Target, a bacterial DUF4440 domain-containing protein: MDDERSSNDTGGVAGEDSGGVAGALRRCEPIFHRWERGFSRAEFDRMTDVDFSEVGASGSRYDREHVWSVLARRHASTTAPADLEENWRVEDFAVRSIAPATQLVTYTLHQGERVSRRATLWRYDNCDDDGGHWVALYHQGTLVPDR

Starting nanobody, numbered sequentially: QVQLVESGGGLVQAGGSLRLSCAASGNISDFYKMGWYRQTPGSQRELVATILGLSNYAAGNTNYVDSVKGRFTISGDNAKNTVYLQMSSLKPEDTAVYYCNLKDLGGPNGKPYDYWGQGTQVTVSS

Structure prediction before any mutation:
């Protein structure tokens, strides 16, 4: 624990090198906090697997429909989307290939004073005429205690 | 920059087989796919097959146009940055110029960029 930095001493954000797989996935994360994408049911369906599920930072389990209902409610609120989009920062972004076309993404998410460790499994679906897209298979957050 | 060199085209009788190769060189991203397109005079270039270069070239990361499924197989050799199209049970309607494509999926700002080969003629006689 004497060295809290990532192995490549980048300060946590992979965005300064925006090429390759890491750059592509950095632009997908933090998942569901990228409000500028016109957060619609169609976009949600495109970015999530049919069996997508999540464990929230509090430990609650959500299947795909429950995740959508939470995000749709959040989108309808006049204040929540702006707060989430404007008040987040990603550190320690890492990508590791774990299977054909499947990547494990991990990072630390700061939302104001709230800090959580995040993991997302992504698969690249090479089935579109336009060149495919990234599909989230699973997401998990874990709160870091305030002290 | 990326350069693509195709080979393996030619004349073959219907029912025959050909194997196309495409070697890629230059500054290739770790996030790309390669593939084959074909074109006949007066038509638009159409997709034939693609393979994802993200991990070892594996069957689960391929895509084919319906008219070639079961007859054509795309494969790759990551160490050589080369993809192959094994064409079997060839039909006269497969006659076309076949173009190798590399689609860089990891460019700046996430915008894909296409590189094309010069094309190789495949002619299937009845």
């Amino acid at each position: 624990m004497d060295d809290e930095r990532s192995s490549n001493d980048t300060g946590g954000v992979a965005g300064e090198d925006s090429g390759g797989v890491a750059g592509a996935l950095r632009r997908c994360e933090p998942i569901f906090h990228r409000w500028e994408r016109g957060f619609s049911r169609a976009e949600f369906d495109r970015m999530t697997d049919v069996d997508f599920s999540e464990v929230g930072a509090s430990g609650s389990r959500y299947d795909r429909e429950h995740v959508w209902s939470v995000l749709a409610r959040r989108h309808a609120s006049t204040t929540a989307p702006a707060d989430l989009e404007e008040n987040w920062r990603v550190e320690d972004f890492a990508v590791r290939s774990i299977a054909p076309a499947t990547q494990l993404v991990t990072y630390t998410l700061h939302q104001g004073e709230r800090v959580s460790r995040r993991a997302t499994l992504w698969r690249y679906d090479n089935c579109d005429d336009d060149g495919g897209h990234w599909v989230a298979l699973y997401h998990q957050g874990t709160l870091v205690p305030d002290r | 920059q990326v350069q693509l060199v195709e080979s393996g085209g030619g004349l073959v009788q219907a029912g025959g087989s050909l194997r196309l190769s495409c070697a890629a060189s230059g500054n290739i991203s770790d996030f790309y796919k390669m593939g084959w397109y074909r074109q006949t005079p007066g038509s638009q270039r159409e997709l034939v097959a693609t393979i994802l270069g993200l991990s070892n070239y594996a069957a689960g990361n391929t895509n084919y146009v319906d008219s070639v499924k079961g007859r054509f197989t795309i494969s790759g050799d990551n160490a050589k940055n080369t993809v192959y199209l094994q064409m079997s049970s060839l039909k006269p309607e497969d006659t076309a110029v076949y173009y190798c494509n590399l689609k860089d999926l990891g460019g700046p700002n996430g915008k894909p960029y296409d590189y094309w080969g010069q094309g190789t003629q495949v002619t299937v006689s009845s």

All structures and binding effects here were computed, not measured in a laboratory.

## Design 1

F31Y and L105A altered two hydrophobic contacts: CDR1's F31 lay against target G20, V21, A24, Y124 and W134, and CDR3's L105 against target Y124. Given these mutations, the model expected greatly diminished binding. No reliable pose emerged. An added hydroxyl or a shortened side chain may have disturbed this nonpolar patch.

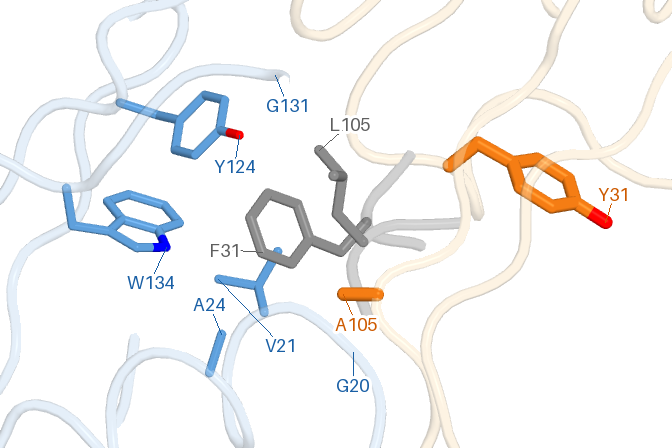
F31Y and L105A on the parent pose near target V21, Y124 and W134, with old side chains gray, new ones orange and target residues blue. Dashes in these pictures mark polar contacts in a single prediction; the description keeps to bonds found in a majority of the models.

## Design 2

F31P was paired with L54K in CDR2, where leucine contacted target V21, A101 and W134. The short version: likely much worse binding. The binder could not be placed confidently. Proline removes the aromatic ring and lysine brings charge, both plausibly costly against hydrophobic residues.

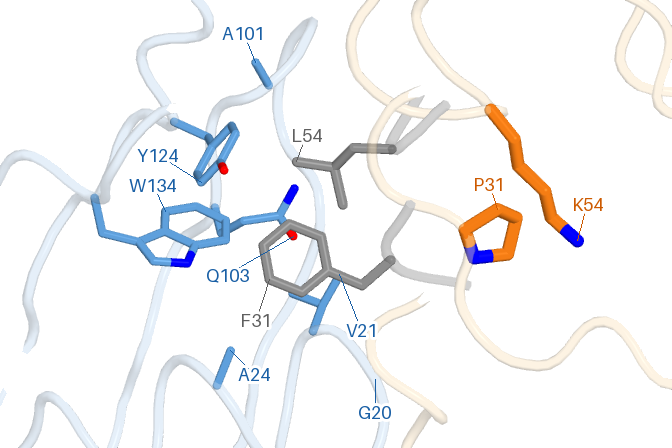
F31P and L54K on the parent pose near target V21, A101 and W134.

## Design 3

F31R came with G106N and P108L in CDR3. G106 shared a backbone hydrogen bond with target G20, while P108 grazed target S18. In predicted binding, this was a large step backward from the parent sequence. The pose was uncertain. Arginine may suit F31's nonpolar surroundings poorly, though its effect was not isolated.

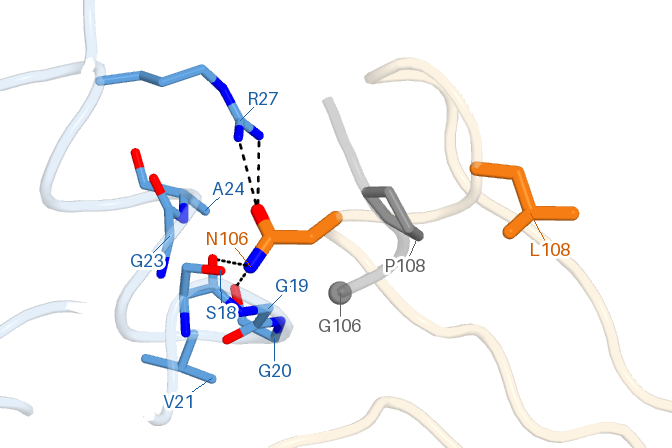
G106N and P108L near target S18, G20 and R27.

## Design 4

D30E, L54F and G106F enlarged three contacting residues. D30, in CDR1, rested against target V21 and hydrogen-bonded to its backbone. With these mutations introduced, predicted affinity fell sharply. No dependable pose remained. Glutamate might overreach that bond, and either phenylalanine could crowd the interface.

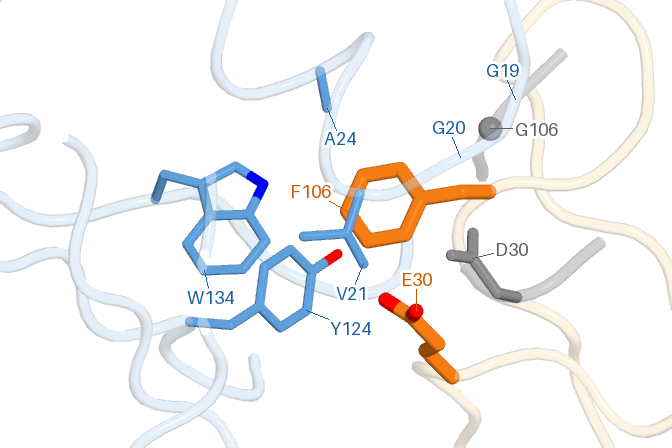
G106F and D30E near target G20, V21 and A24.

## Design 5

K33E, S55F and G106K were combined. CDR1's K33 hydrogen-bonded to target N126 and the G131 backbone; CDR2's S55 brushed target P100. For the modelled complex, this variant was strongly affinity-reducing. Its placement was unresolved. Glutamate could be repelled by the target's acidic D128–D130 stretch, but losing G106 might matter as much.

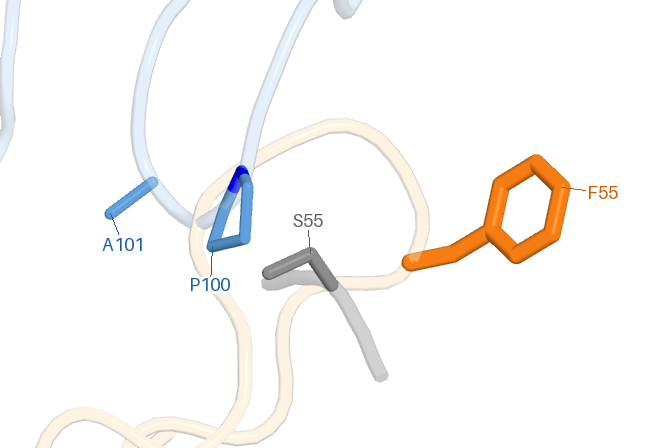
S55F on the parent pose near target P100 and A101.

## Design 6

F31Y and G106N returned alongside K103A, which removed a CDR3 lysine in faint contact with target D130. The predicted binding verdict was strongly unfavorable. No trustworthy pose was found. Glycine permits backbone shapes that other residues resist, so G106N may have compromised the bond to target G20.

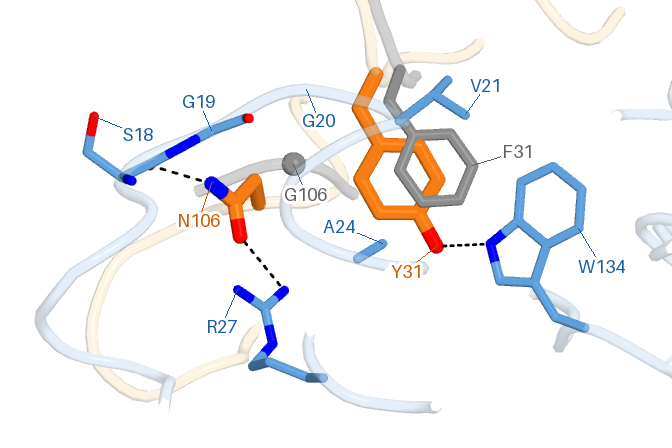
F31Y and G106N near target G20, V21 and W134.

## Design 7

D30Y and F31L changed neighbors that both touched target V21, while G107L replaced a CDR3 glycine skimming target S18 and R27. Given these mutations, the model expected far weaker binding. The complex was poorly defined. Leucine at 31 stayed hydrophobic but perhaps covered less surface, and tyrosine lacked D30's compact carboxylate.

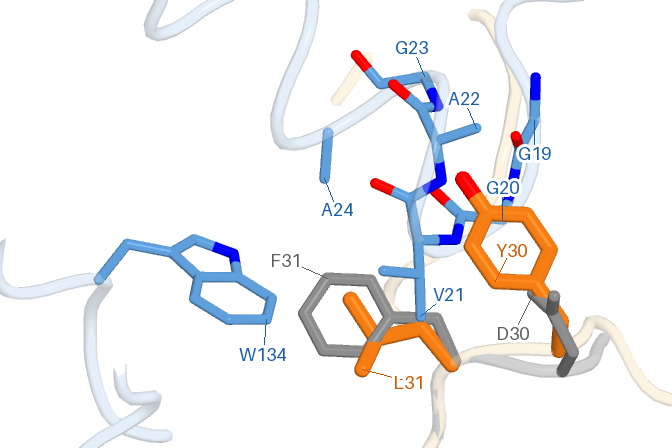
F31L and D30Y on the parent pose near target V21, A24 and W134.

## Design 8

D30Q and L105S altered contacts with target V21 and Y124, and G110E replaced a CDR3 residue just reaching target R27. The short version: likely much poorer binding. With no reliable pose, a salt bridge to R27 could not be assessed. Serine probably offered the Y124 ring less than leucine had.

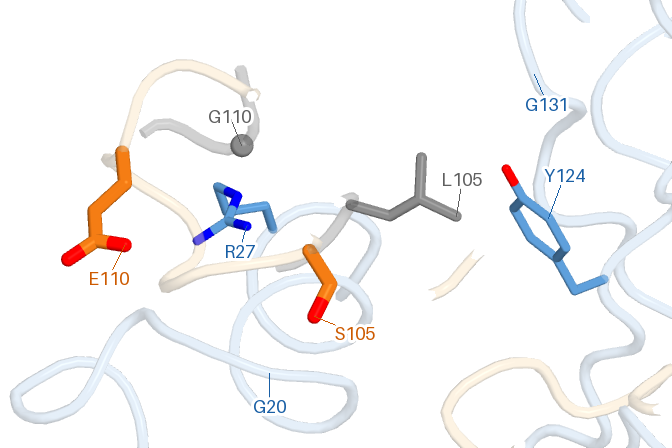
G110E and L105S on the parent pose near target R27 and Y124.

## Design 9

D30T accompanied I51A in CDR2, where isoleucine scarcely met target N126. In modelled binding, the pair was a major setback from the parent sequence. The pose was indeterminate. Threonine may not reproduce aspartate's bond to the target V21 backbone, or alanine may have loosened support for CDR2.

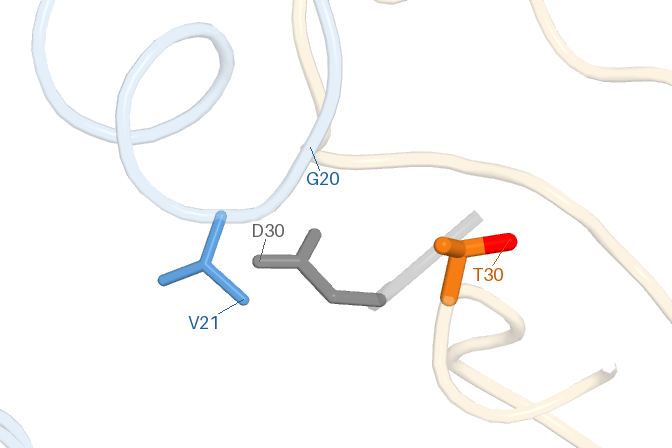
D30T on the parent pose near target G20 and V21.

## Design 10

L52E and S55W changed CDR2, where L52 sat against target A101 and Y124, and S55 lightly met target P100. With both introduced, computed affinity dropped steeply. No convincing arrangement emerged. Burying a carboxylate in leucine's place would probably be costly, and tryptophan might not fit.

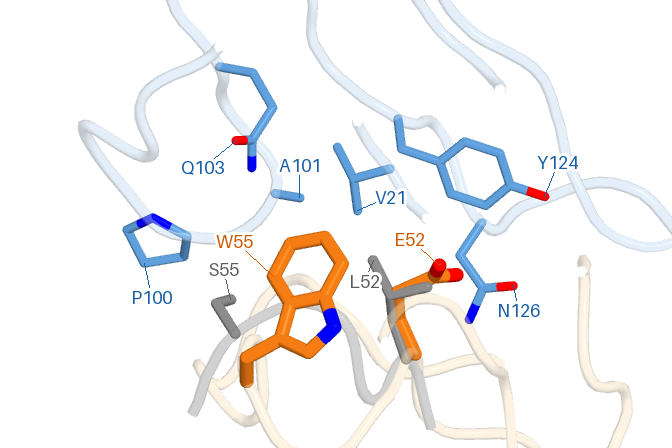
L52E and S55W on the parent pose near target P100, A101 and Y124.

## Design 11

G53R and Y57D in CDR2 joined Y113A in CDR3. None of the original residues touched the target consistently. For the modelled complex, this variant was affinity-enhancing, and it became the parent sequence.

The new residues made no persistent contacts either. Binder T50 and N61 lost their hydrogen bonds to target N126, and L52 lost contact with target A101. The contacts therefore did not explain the gain, and no single mutation could be credited.

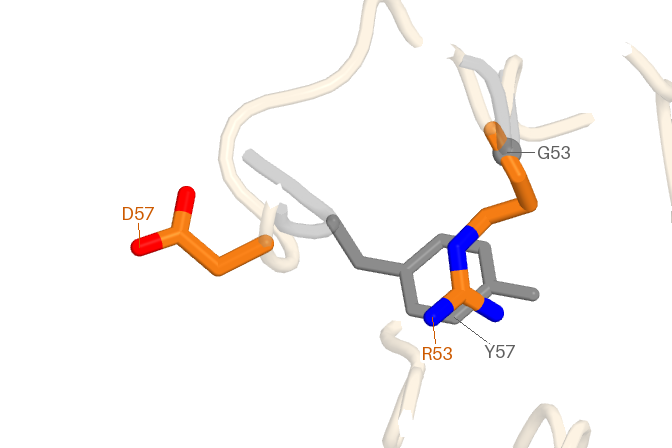
Y57D and G53R with the old binder laid onto the new pose, and no target residue close enough to draw.

## Design 12

L52K, G106S and P108I were made together. L52 still contacted target Y124, G106 bonded to target G20, and P108 skimmed target D17–G19. The computed binding verdict was decidedly unfavorable. The binder found no settled position. Charge at 52 may again have hurt, and even serine might restrict the backbone at 106.

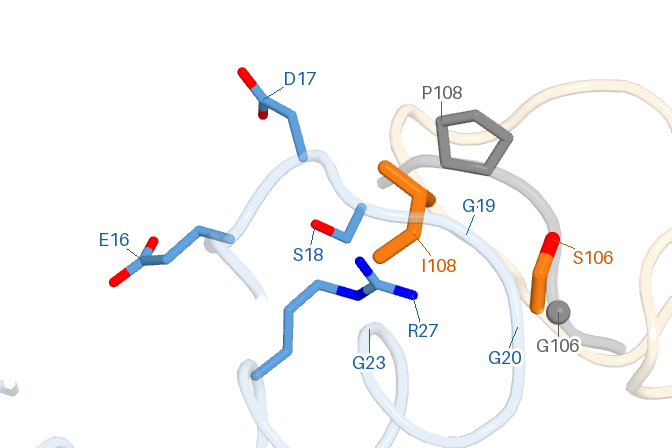
P108I and G106S on the parent pose near target D17, S18 and G20.

## Design 13

F31Y, L105R and P108Y changed both residues named as touching target Y124 in design 1, plus the proline beside target D17–G19. Given this trio, the model expected severely diminished binding. The pose was unreliable. Arginine, like alanine and serine, may have been a poor substitute for leucine's nonpolar bulk.

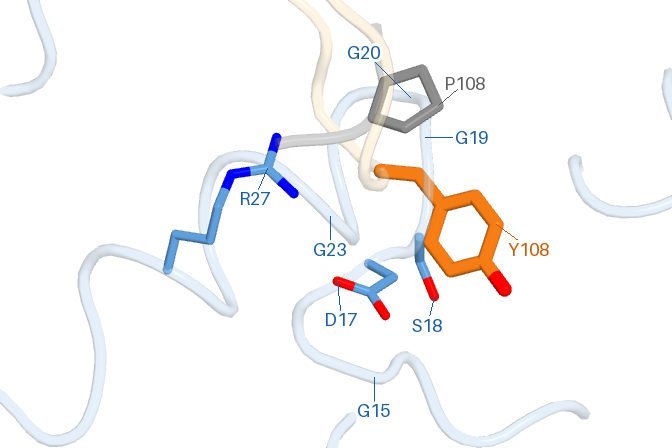
P108Y on the parent pose near target D17, S18 and G19.

## Design 14

D30G and L54K replaced two partners of target V21, and A59S changed a CDR2 residue at the edge of target P100. The short version: likely far worse binding. No clear pose resulted. Glycine cannot supply D30's side-chain hydrogen bond, and lysine presumably suited L54's hydrophobic surroundings poorly.

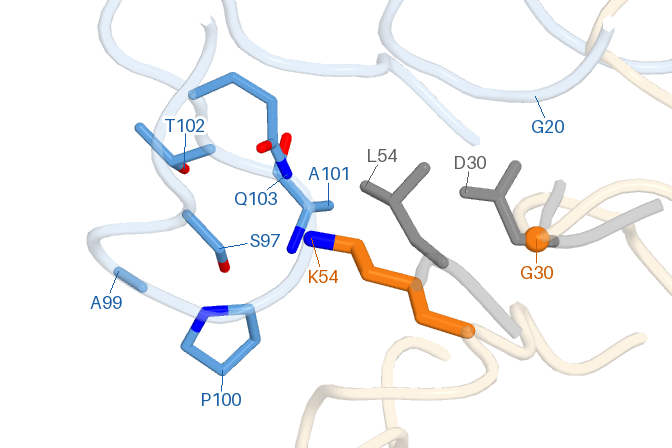
L54K and D30G near target G20, P100 and A101.

## Design 15

G26L changed a CDR1 residue without lasting target contact, while F31E replaced the ring lying against target V21, Y124 and W134. In predicted binding, this fell far behind the parent sequence. Its placement was doubtful. Charge in the nonpolar patch seemed the likelier cause, although G26L could have reshaped the loop.

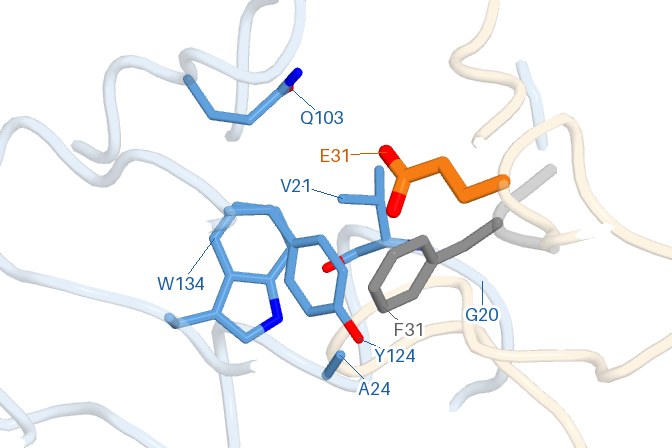
F31E on the parent pose near target V21, Y124 and W134.

## Design 16

K33T was paired with P112V in CDR3. K33 now hydrogen-bonded to target N126 and the D128 backbone, whereas P112 had no regular target contact. With these mutations introduced, predicted affinity rose substantially, and this design became the parent sequence.

T33 only grazed target N126, and V112 made no consistent contact. However, binder T50 regained its hydrogen bond to N126, L52 again met target A101, and framework N61 bonded to the target Y124 backbone. The shorter threonine may have let this face settle closer, although P112V could have contributed by changing CDR3's shape.

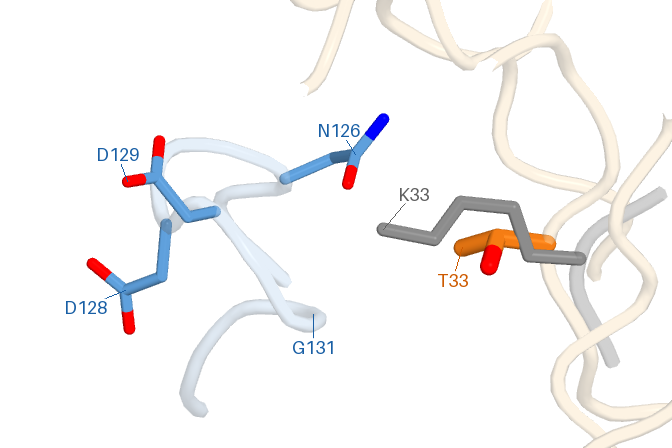
K33T near target N126, D128, D129 and G131.

## Design 17

L52R, G106Y and N109A removed a leucine touching target A101 and Y124, and two CDR3 residues whose backbones bonded to target G20 and D17, respectively. For the computed complex, this variant was strongly affinity-reducing. No credible pose remained. A third charged residue at 52 and another side chain at 106 were both plausible causes.

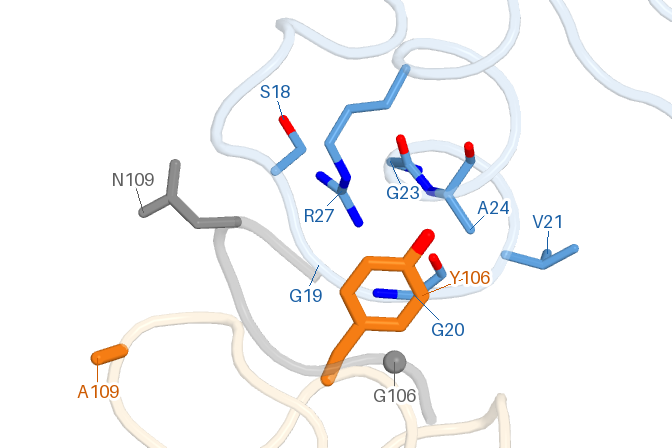
G106Y and N109A on the parent pose near target S18, G20 and R27.

## Design 18

F31Y, at the patch around target V21 and W134, was combined with A59P, where alanine brushed target P100. The predicted binding verdict was heavily unfavorable.

Y31 kept all of phenylalanine's contacts and added a hydrogen bond to target W134, while P59 had no stable contact. Binder L54 lost W134, and framework Y37 and L47 lost target D129. Either the hydroxyl or the rigid proline may have shifted the binder, costing more than the new bond supplied.

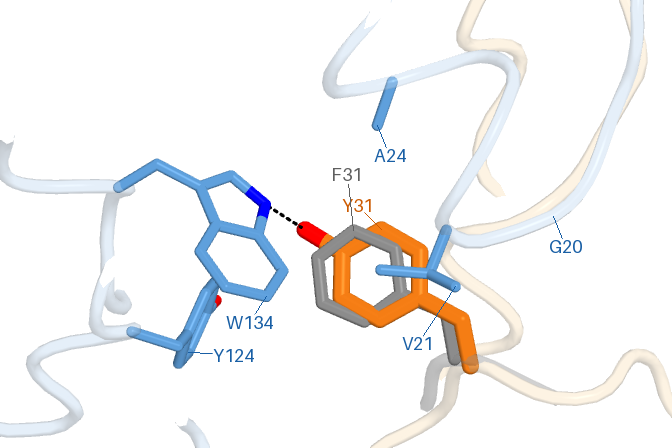
F31Y near target V21, A24, Y124 and W134.

## What this target wants

Design 16 was the best overall, carrying G53R, Y57D, Y113A, K33T and P112V. It had a confident modelled interface and far better predicted binding than the start.

Final sequence: QVQLVESGGGLVQAGGSLRLSCAASGNISDFYTMGWYRQTPGSQRELVATILRLSNDAAGNTNYVDSVKGRFTISGDNAKNTVYLQMSSLKPEDTAVYYCNLKDLGGPNGKVADYWGQGTQVTVSS

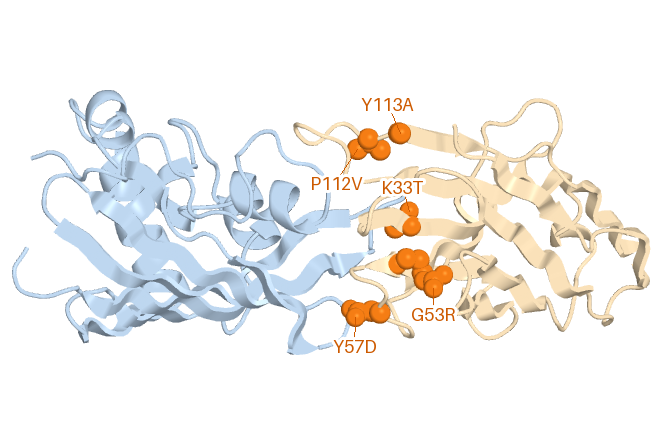
The final complex, with the target pale blue, the binder pale orange and mutated side chains as orange spheres.

The predictions favored a hydrophobic center: binder F31 against target V21, A24, Y124 and W134, with leucines at 52, 54 and 105 covering parts of that patch and target A101. Around it, they favored compact hydrogen-bonding residues. Binder D30 and D57 bonded to the backbones of target V21 and A101, T50 and N61 to target N126, and N63 to the target D128 backbone. Binder G106 and N109 paired their backbones with target G20 and D17, while Y37, L47 and K103 met target D129 and D130.

Because mutations always came in groups, individual preferences remain inferences. The predictions favored keeping D30, F31 and G106, using threonine at 33 together with valine at 112, and avoiding charged or smaller residues in the hydrophobic center. Both predicted gains left that center's residues unchanged.